# Designing an antibody against ribosomal protein bL9

How does an antibody grip a surface where small nonpolar side chains lie among threonines, asparagines and charges of both signs? It has to cover the nonpolar parts while finding partners for the polar groups it takes out of water. That was the problem posed by this site, spanning helices, strands and loops, on large ribosomal subunit protein bL9 from Tissierellia.

The target sequence was: MKVILLKDEKTLGKKGDVINAKEGYARNYLFPKKLAIEATAGNMKVLENQKKLQEQKELEVLNEAKKIEEKLTAITIVVKTKCGENGKLFGSITTKEIAEILKENHGVDIDKRKLELNGNIKALGNYVVSAKLHSKVTAKINIIVTDK

The starting antibody Fv was: VH: QVQLQQSDAELVKPGASVKISCKASGYIFTDFAMHWAKQKPEQGLEWIGYINASSGKTKYNEKFKGKATLTADKSSSTAYMQLNSLTSEDSAVYFCKRQGFDHWGQGTTLTVSS VL: DIQMTQSPASLSVSVGETVTITCRASENIYDNLAWYQQKQGKSPQLLVYAADNLEDGVPSRFSGSGSGTQYSLKINSLQSEDFGSYYCQHYYKVPYTFGGGTRLEIK

Co-folded model of the target and the binder:
């Protein structure tokens, strides 16, 4: 009988695959364990509609990330902080601080966990910080750290 | 050291097109947007637009939509601005500028004359 | 679009005087303002960014101030090398418009 897998199975296939299974195996193991459902015309249509809806949601998330990246590419952030006479900061610049400045001064609301600092920013200077907005979208943000 | 080297001055006829180049060195070209500005003799500066050097996406001042087309070549670290359907109003010095404040090209003088 | 109104358009002053140039933005730009000096035939050179941050190597007689919609560049004890044109530019949101410029002439 034909069944639709509800989960990835090493020997059977991937979630959403339609495979042939022995009727006893499907009825006594796969269906009770919610590992598969029967591939009826109704179940196939529901599966297809669910796949289309999921694809639409994924595209919407991607397009929103691209809009944020476009805003970030043209922004230059100036971070004013205390430093010693040699240009070393007393602390380091955090992703929290960068996210706050983006929101307050540039109207961009971004989760600080998406910001990547390549090492700690511990001195005055010009830096580029990456924002991983989506698996397919990374923004580059120009940051200038200057004396308060 | 960051350098932006622009192409030489151009003398062209009305109706022609011209492509001004801006070769970048001393930094990672794809990390910064490239901006362009126009300055007519004894007049102020006008912002034309920018290009994201990584994605190739552009933003334009509405005034320059259809007049200017910005492109970038990652392999040569060079940004380009093409100006179409040239008239005497397009005669100006054109600058490229890296995203940020302090790195400008030397300027390219365009003269449109019959 | 954010309009930048720069004044005065031109100014003729003597060495040693104090000069103030102003820029007014049509809406809040949150200190996203730069000041540039341009000598004849040259590219603009950065003086001040983020409204009041003096660029390294710029003489301390230059200073920027302001917030919100009103910003100023001040030149104390003007020197002969300070003649030229001055421009403000906002970088808050696209388009990044310039002020109309100030031509500074030394008497």

All structures and outcomes here were computed, and none was tested by experiment. Antibody residues carry HC or LC, for heavy or light chain, and are numbered sequentially along each chain; unlabelled residues belong to the target. Each design was built on the best one so far, the reference, and compared with it.

Design 1. The run began with HC Asn52Asp + HC Gln99Asn + LC Asp31Gly. HC Asn52 had hydrogen-bonded to Glu69 and Thr73, and HC Gln99 to Thr76 and the Ala74 backbone; LC Asp31 had no lasting partner. The design ranked about level and was not kept. All those bonds disappeared, but HC Asn99 bonded to Asn142 and HC Lys57 paired with Glu69, so gains may have offset losses.

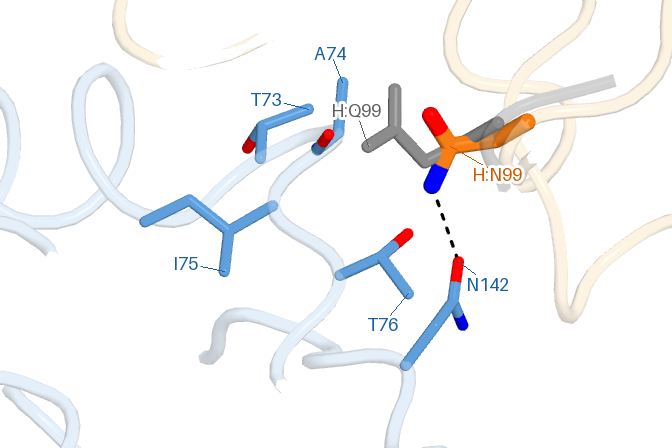
HC Gln99Asn, with the old side chain gray, the new one orange, and target residues including Ala74, Thr76 and Asn142 blue. In every panel, a dashed line is a polar contact in that particular model; the text counts only contacts that most of the models share.

Design 2. Next came HC Ala33Gly + LC Asp52Ser. The alanine had only grazed Thr73, while the aspartate formed a salt bridge with Lys80. The calculation strongly disfavored the pair and gave no reliable binding geometry. Either the lost charge pairing or a loop loosened by glycine could have been responsible.

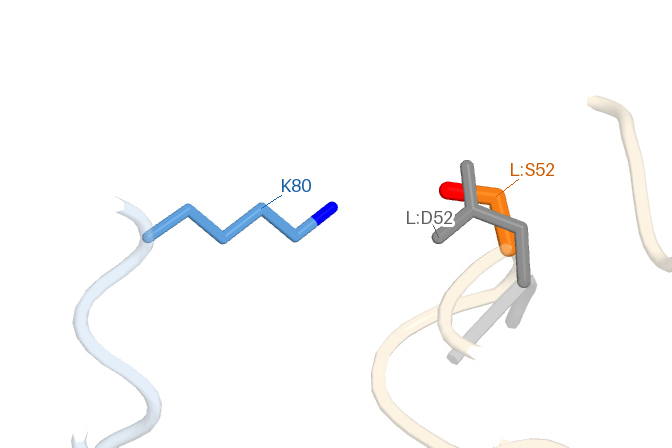
LC Asp52Ser beside target Lys80.

Design 3. HC Tyr50Leu + HC Lys57Gln altered the second heavy-chain binding loop, CDR-H2. The tyrosine had rested on Thr73 and Ala74 and bonded to the backbone of Glu70, a residue the lysine just reached. Predicted binding hardly moved, and the reference stayed. Leucine retained only the Ala74 contact, while HC Lys59 gained a salt bridge with Glu70, perhaps in compensation.

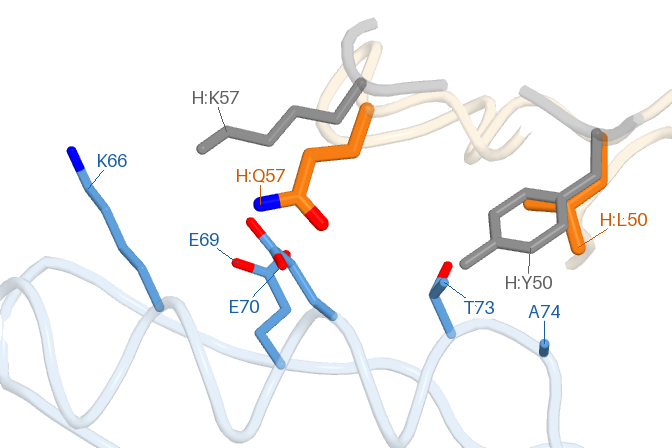
HC Tyr50Leu + HC Lys57Gln with target Lys66, Glu69, Glu70, Thr73 and Ala74.

Design 4. HC Lys57Tyr + HC Gly100Thr replaced two residues with only glancing contacts, the lysine to Glu70 and the glycine to Thr76 and Asn142. By the model, this antibody was far less likely to bind, and it could not be placed with confidence. Possibly CDR-H3 had no room for a branched side chain, though the tyrosine could also have been at fault.

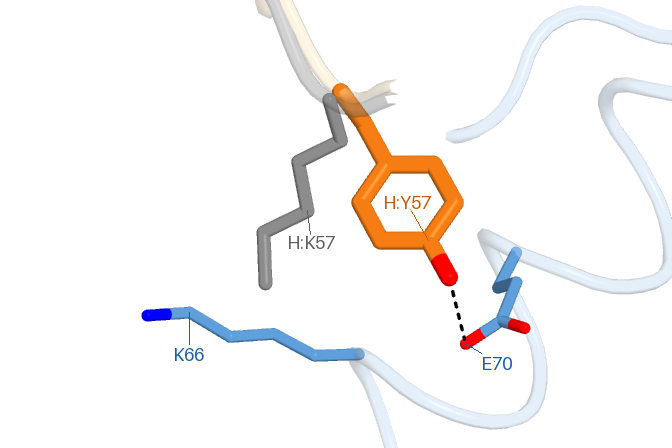
HC Lys57Tyr near target Lys66 and Glu70.

Design 5. LC Tyr49His + LC Asn53Gly faced the target's strands. There the framework tyrosine had covered Val78 and Ile144 and hydrogen-bonded to Thr146, and the asparagine had bonded to Lys80. The design ranked far worse, with no dependable complex to inspect. Histidine, smaller and more polar, may have covered the hydrophobic patch poorly, and glycine offered Lys80 no side chain.

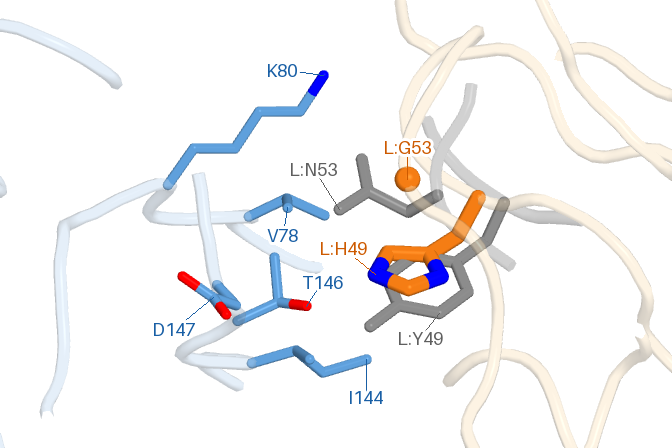
LC Tyr49His + LC Asn53Gly with target Val78, Lys80, Ile144 and Thr146.

Design 6. In HC Arg98Pro + LC Tyr91Val, the arginine had made no persistent target contact, and the tyrosine had merely brushed Thr76 and Val78. The substitutions were predicted to weaken binding greatly, and no convincing pose emerged. Such sparse contacts do not explain the loss; distorted loops are one possibility.

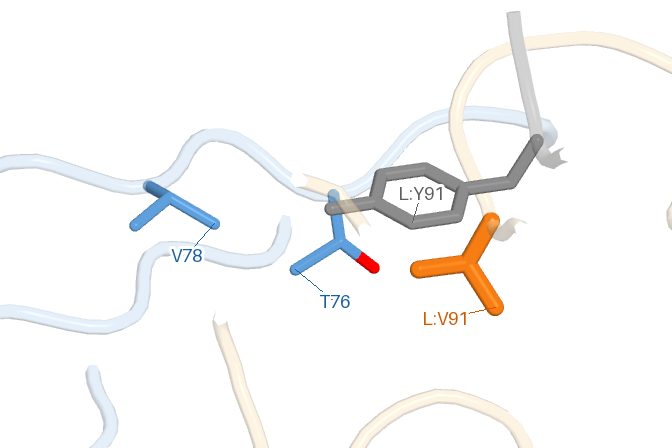
LC Tyr91Val near target Thr76 and Val78.

Design 7. LC Tyr49His + LC Tyr92Leu exchanged two tyrosines, the first lying over Val78 and Ile144, the second against the helix residues Asn105 and His106. This pair was heavily disfavored by the calculation, leaving its placement uncertain. Together with design 5, it cast suspicion on LC Tyr49His, although that substitution was never tried alone.

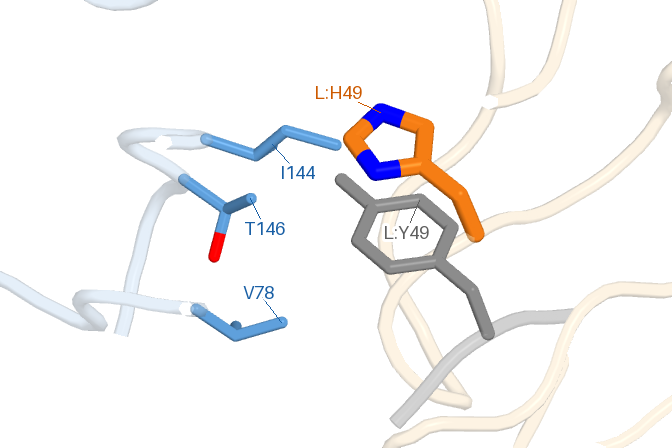
LC Tyr49His with target Val78, Ile144 and Thr146.

Design 8. HC Ser54Asp + LC Asn53Val + LC Tyr92Lys changed a serine with no steady partner, the asparagine bonded to Lys80, and the tyrosine against Asn105 and His106. It ranked better and became the reference. HC Asp54 formed a salt bridge with Lys140, LC Val53 nestled against Lys80, Thr146 and Lys148, and LC Lys92 kept the helix contacts while bonding through its backbone to His106. HC Tyr50 and HC Asn52 lost hydrogen bonds, but HC Lys57 and HC Lys59 paired with Glu69 and Glu70, respectively. Better charge matching and added packing probably shared the credit.

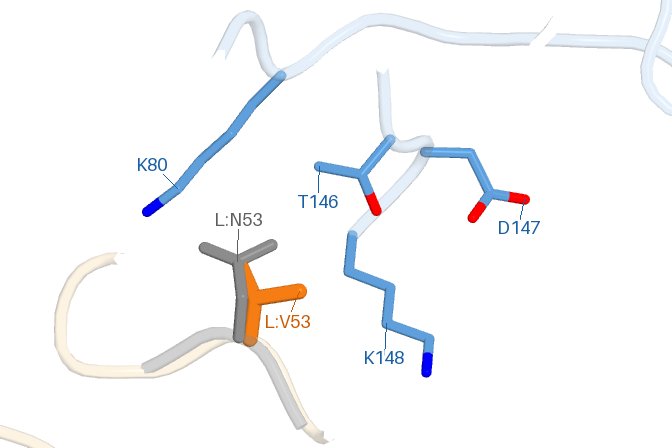
LC Asn53Val among target Lys80, Thr146, Asp147 and Lys148.

Design 9. Onto that reference went HC Thr30Asp + HC Ser55Arg + LC Ala50Trp. The threonine had skimmed Lys140, the serine had no regular contact, and the alanine sat against Val78 with its backbone bonded to Lys80. The model rated binding much less likely and found no trustworthy arrangement. Tryptophan may have been too bulky for the alanine's place, though the new charges could also have mattered.

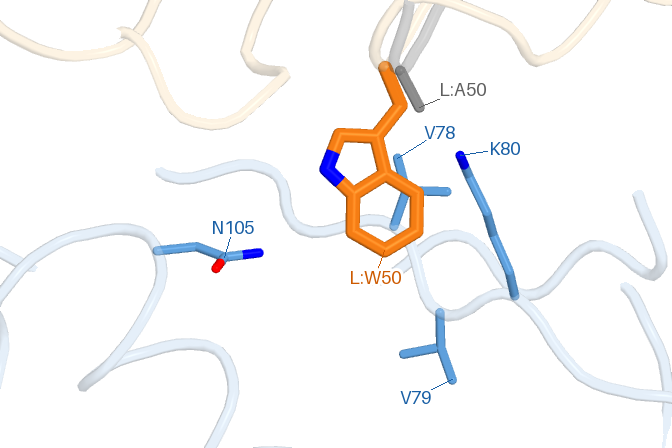
LC Ala50Trp, laid onto the reference pose, with target Val78, Val79, Lys80 and Asn105.

Design 10. HC Phe32Tyr + LC Val53His involved the phenylalanine lying on Val128 and Asn142 and the valine touching Lys80, Thr146 and Lys148. The result ranked worse. Tyrosine kept the same partners, histidine traded Lys148 for a bond to the Asp147 backbone, and LC Tyr49 gained contact with Thr146. These changes gave no clear reason for the decline.

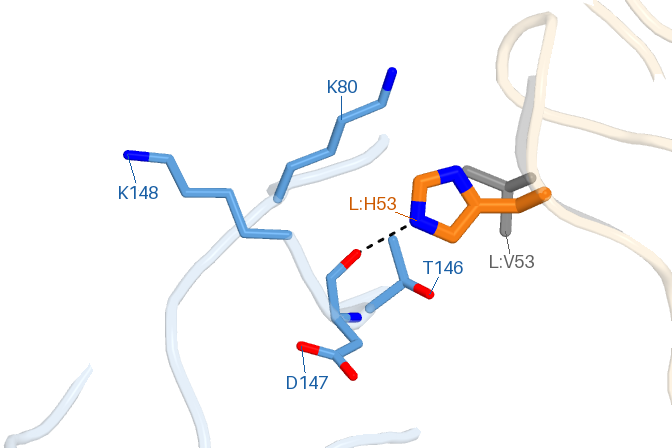
LC Val53His with target Lys80, Thr146, Asp147 and Lys148.

Design 11. HC Gln99Asn + HC Phe101Leu made two CDR-H3 side chains smaller. The glutamine had bonded to the backbones of Ala74 and Ile75, and the phenylalanine had spanned Thr76, Val78 and Ile144. The calculation favored this design, and both substitutions were carried forward. HC Asn99 linked the Ile75 backbone to Asn142, while HC Leu101 touched only Thr76. HC Asp31, HC Asn52 and LC Tyr96 gained hydrogen bonds, although HC Asp54 and HC Lys59 lost their salt bridges. A slimmer loop may have seated its neighbours better. HC Gln99Asn had also appeared in design 1 without a net gain, so context or the leucine probably mattered.

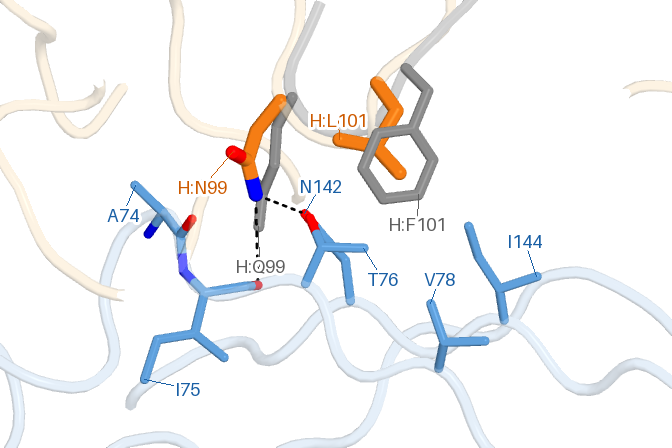
HC Gln99Asn + HC Phe101Leu with target Ala74, Ile75, Thr76, Val78, Asn142 and Ile144.

Design 12. Then came HC Asp31Thr + LC Val53Gln. The aspartate had touched Val128, paired with Lys140 and bonded through its backbone to Asn142; the valine now contacted only Thr146. Binding was predicted to weaken sharply. Threonine scarcely reached Lys140 and Asn142, whereas glutamine touched Lys80 and bonded to Thr146. Losing the aspartate therefore seemed the likelier cause.

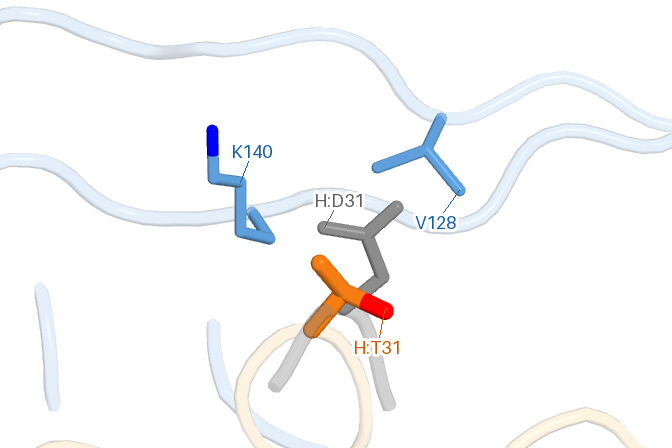
HC Asp31Thr beside target Val128 and Lys140.

Design 13. HC Phe32Tyr + LC Val53Asn revisited the ring on Val128 and Asn142 and the valine on Thr146. The ranking was essentially unchanged, so the reference stood. Tyrosine preserved the ring's contacts, asparagine bonded to Lys80 and Thr146, and LC Tyr49 also bonded to Thr146. This hinted that histidine had been the liability in design 10, though the backgrounds differed.

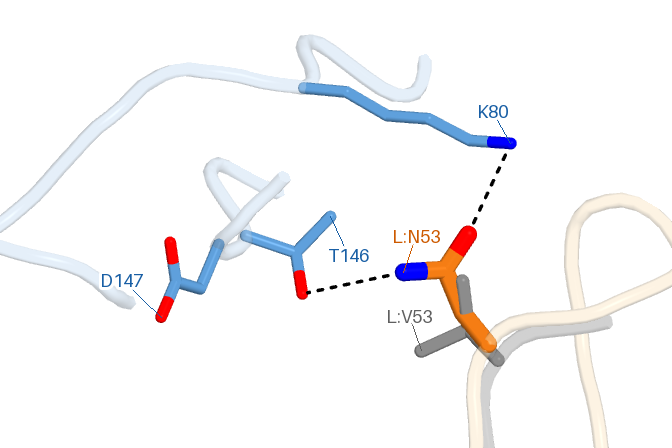
LC Val53Asn with target Lys80, Thr146 and Asp147.

Design 14. HC Asn52Phe + HC Leu101Phe replaced the asparagine bonded to Glu69 and Thr73 and the leucine on Thr76. It ranked far below the reference. HC Phe52 lay against Thr73 and Lys140 without those bonds, and HC Phe101 reached Thr76 and Ile144. The HC Asp54 and HC Lys59 salt bridges returned, but HC Asn99 lost its Ile75 bond and LC Tyr96 its packing against Ala74. Earlier references had accommodated HC Phe101, making HC Phe52 the stronger suspect.

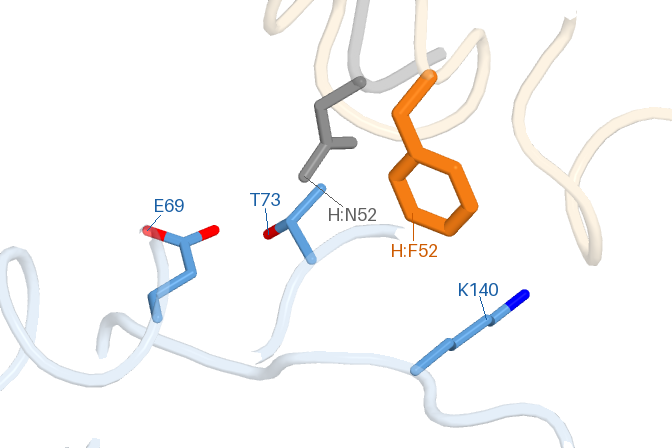
HC Asn52Phe with target Glu69, Thr73 and Lys140.

The best overall was design 11, carrying HC Ser54Asp + HC Gln99Asn + HC Phe101Leu + LC Asn53Val + LC Tyr92Lys. It ranked far better than the start, with moderate confidence in its predicted interface.

Its sequence was: VH: QVQLQQSDAELVKPGASVKISCKASGYIFTDFAMHWAKQKPEQGLEWIGYINADSGKTKYNEKFKGKATLTADKSSSTAYMQLNSLTSEDSAVYFCKRNGLDHWGQGTTLTVSS VL: DIQMTQSPASLSVSVGETVTITCRASENIYDNLAWYQQKQGKSPQLLVYAADVLEDGVPSRFSGSGSGTQYSLKINSLQSEDFGSYYCQHYKKVPYTFGGGTRLEIK

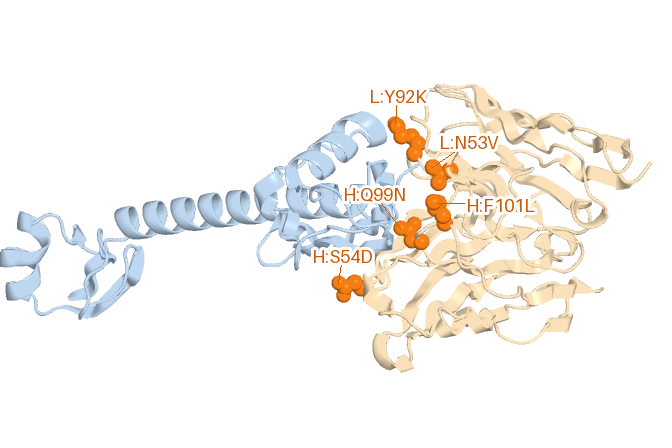
The final complex, with the target pale blue, the antibody pale orange, and side chains that differ from the start as orange spheres.

So what did this target want? Substitutions always came in groups, so the answer for each position is an inference. Around the Thr73 to Ile75 loop, the predictions favored compact hydrogen-bonding side chains, HC Asn52 and HC Asn99, with HC Leu101 alongside and HC Tyr50 and LC Tyr96 covering Ala74. On the strands, they favored aromatic cover from LC Tyr49 over Val78 and Ile144 and from HC Phe32 over Val128. They also favored matched charges: HC Asp31 for Lys140, LC Asp52 for Lys80, and HC Lys57 for Glu69.

The model allowed some latitude, accepting leucine at HC 50, valine or asparagine at LC 53, and lysine or tyrosine at LC 92. It disfavored designs that removed HC Asp31 or LC Asp52, put histidine at LC 49 or LC 53, introduced proline at HC 98, or added bulk at HC 52, HC 100 or LC 50.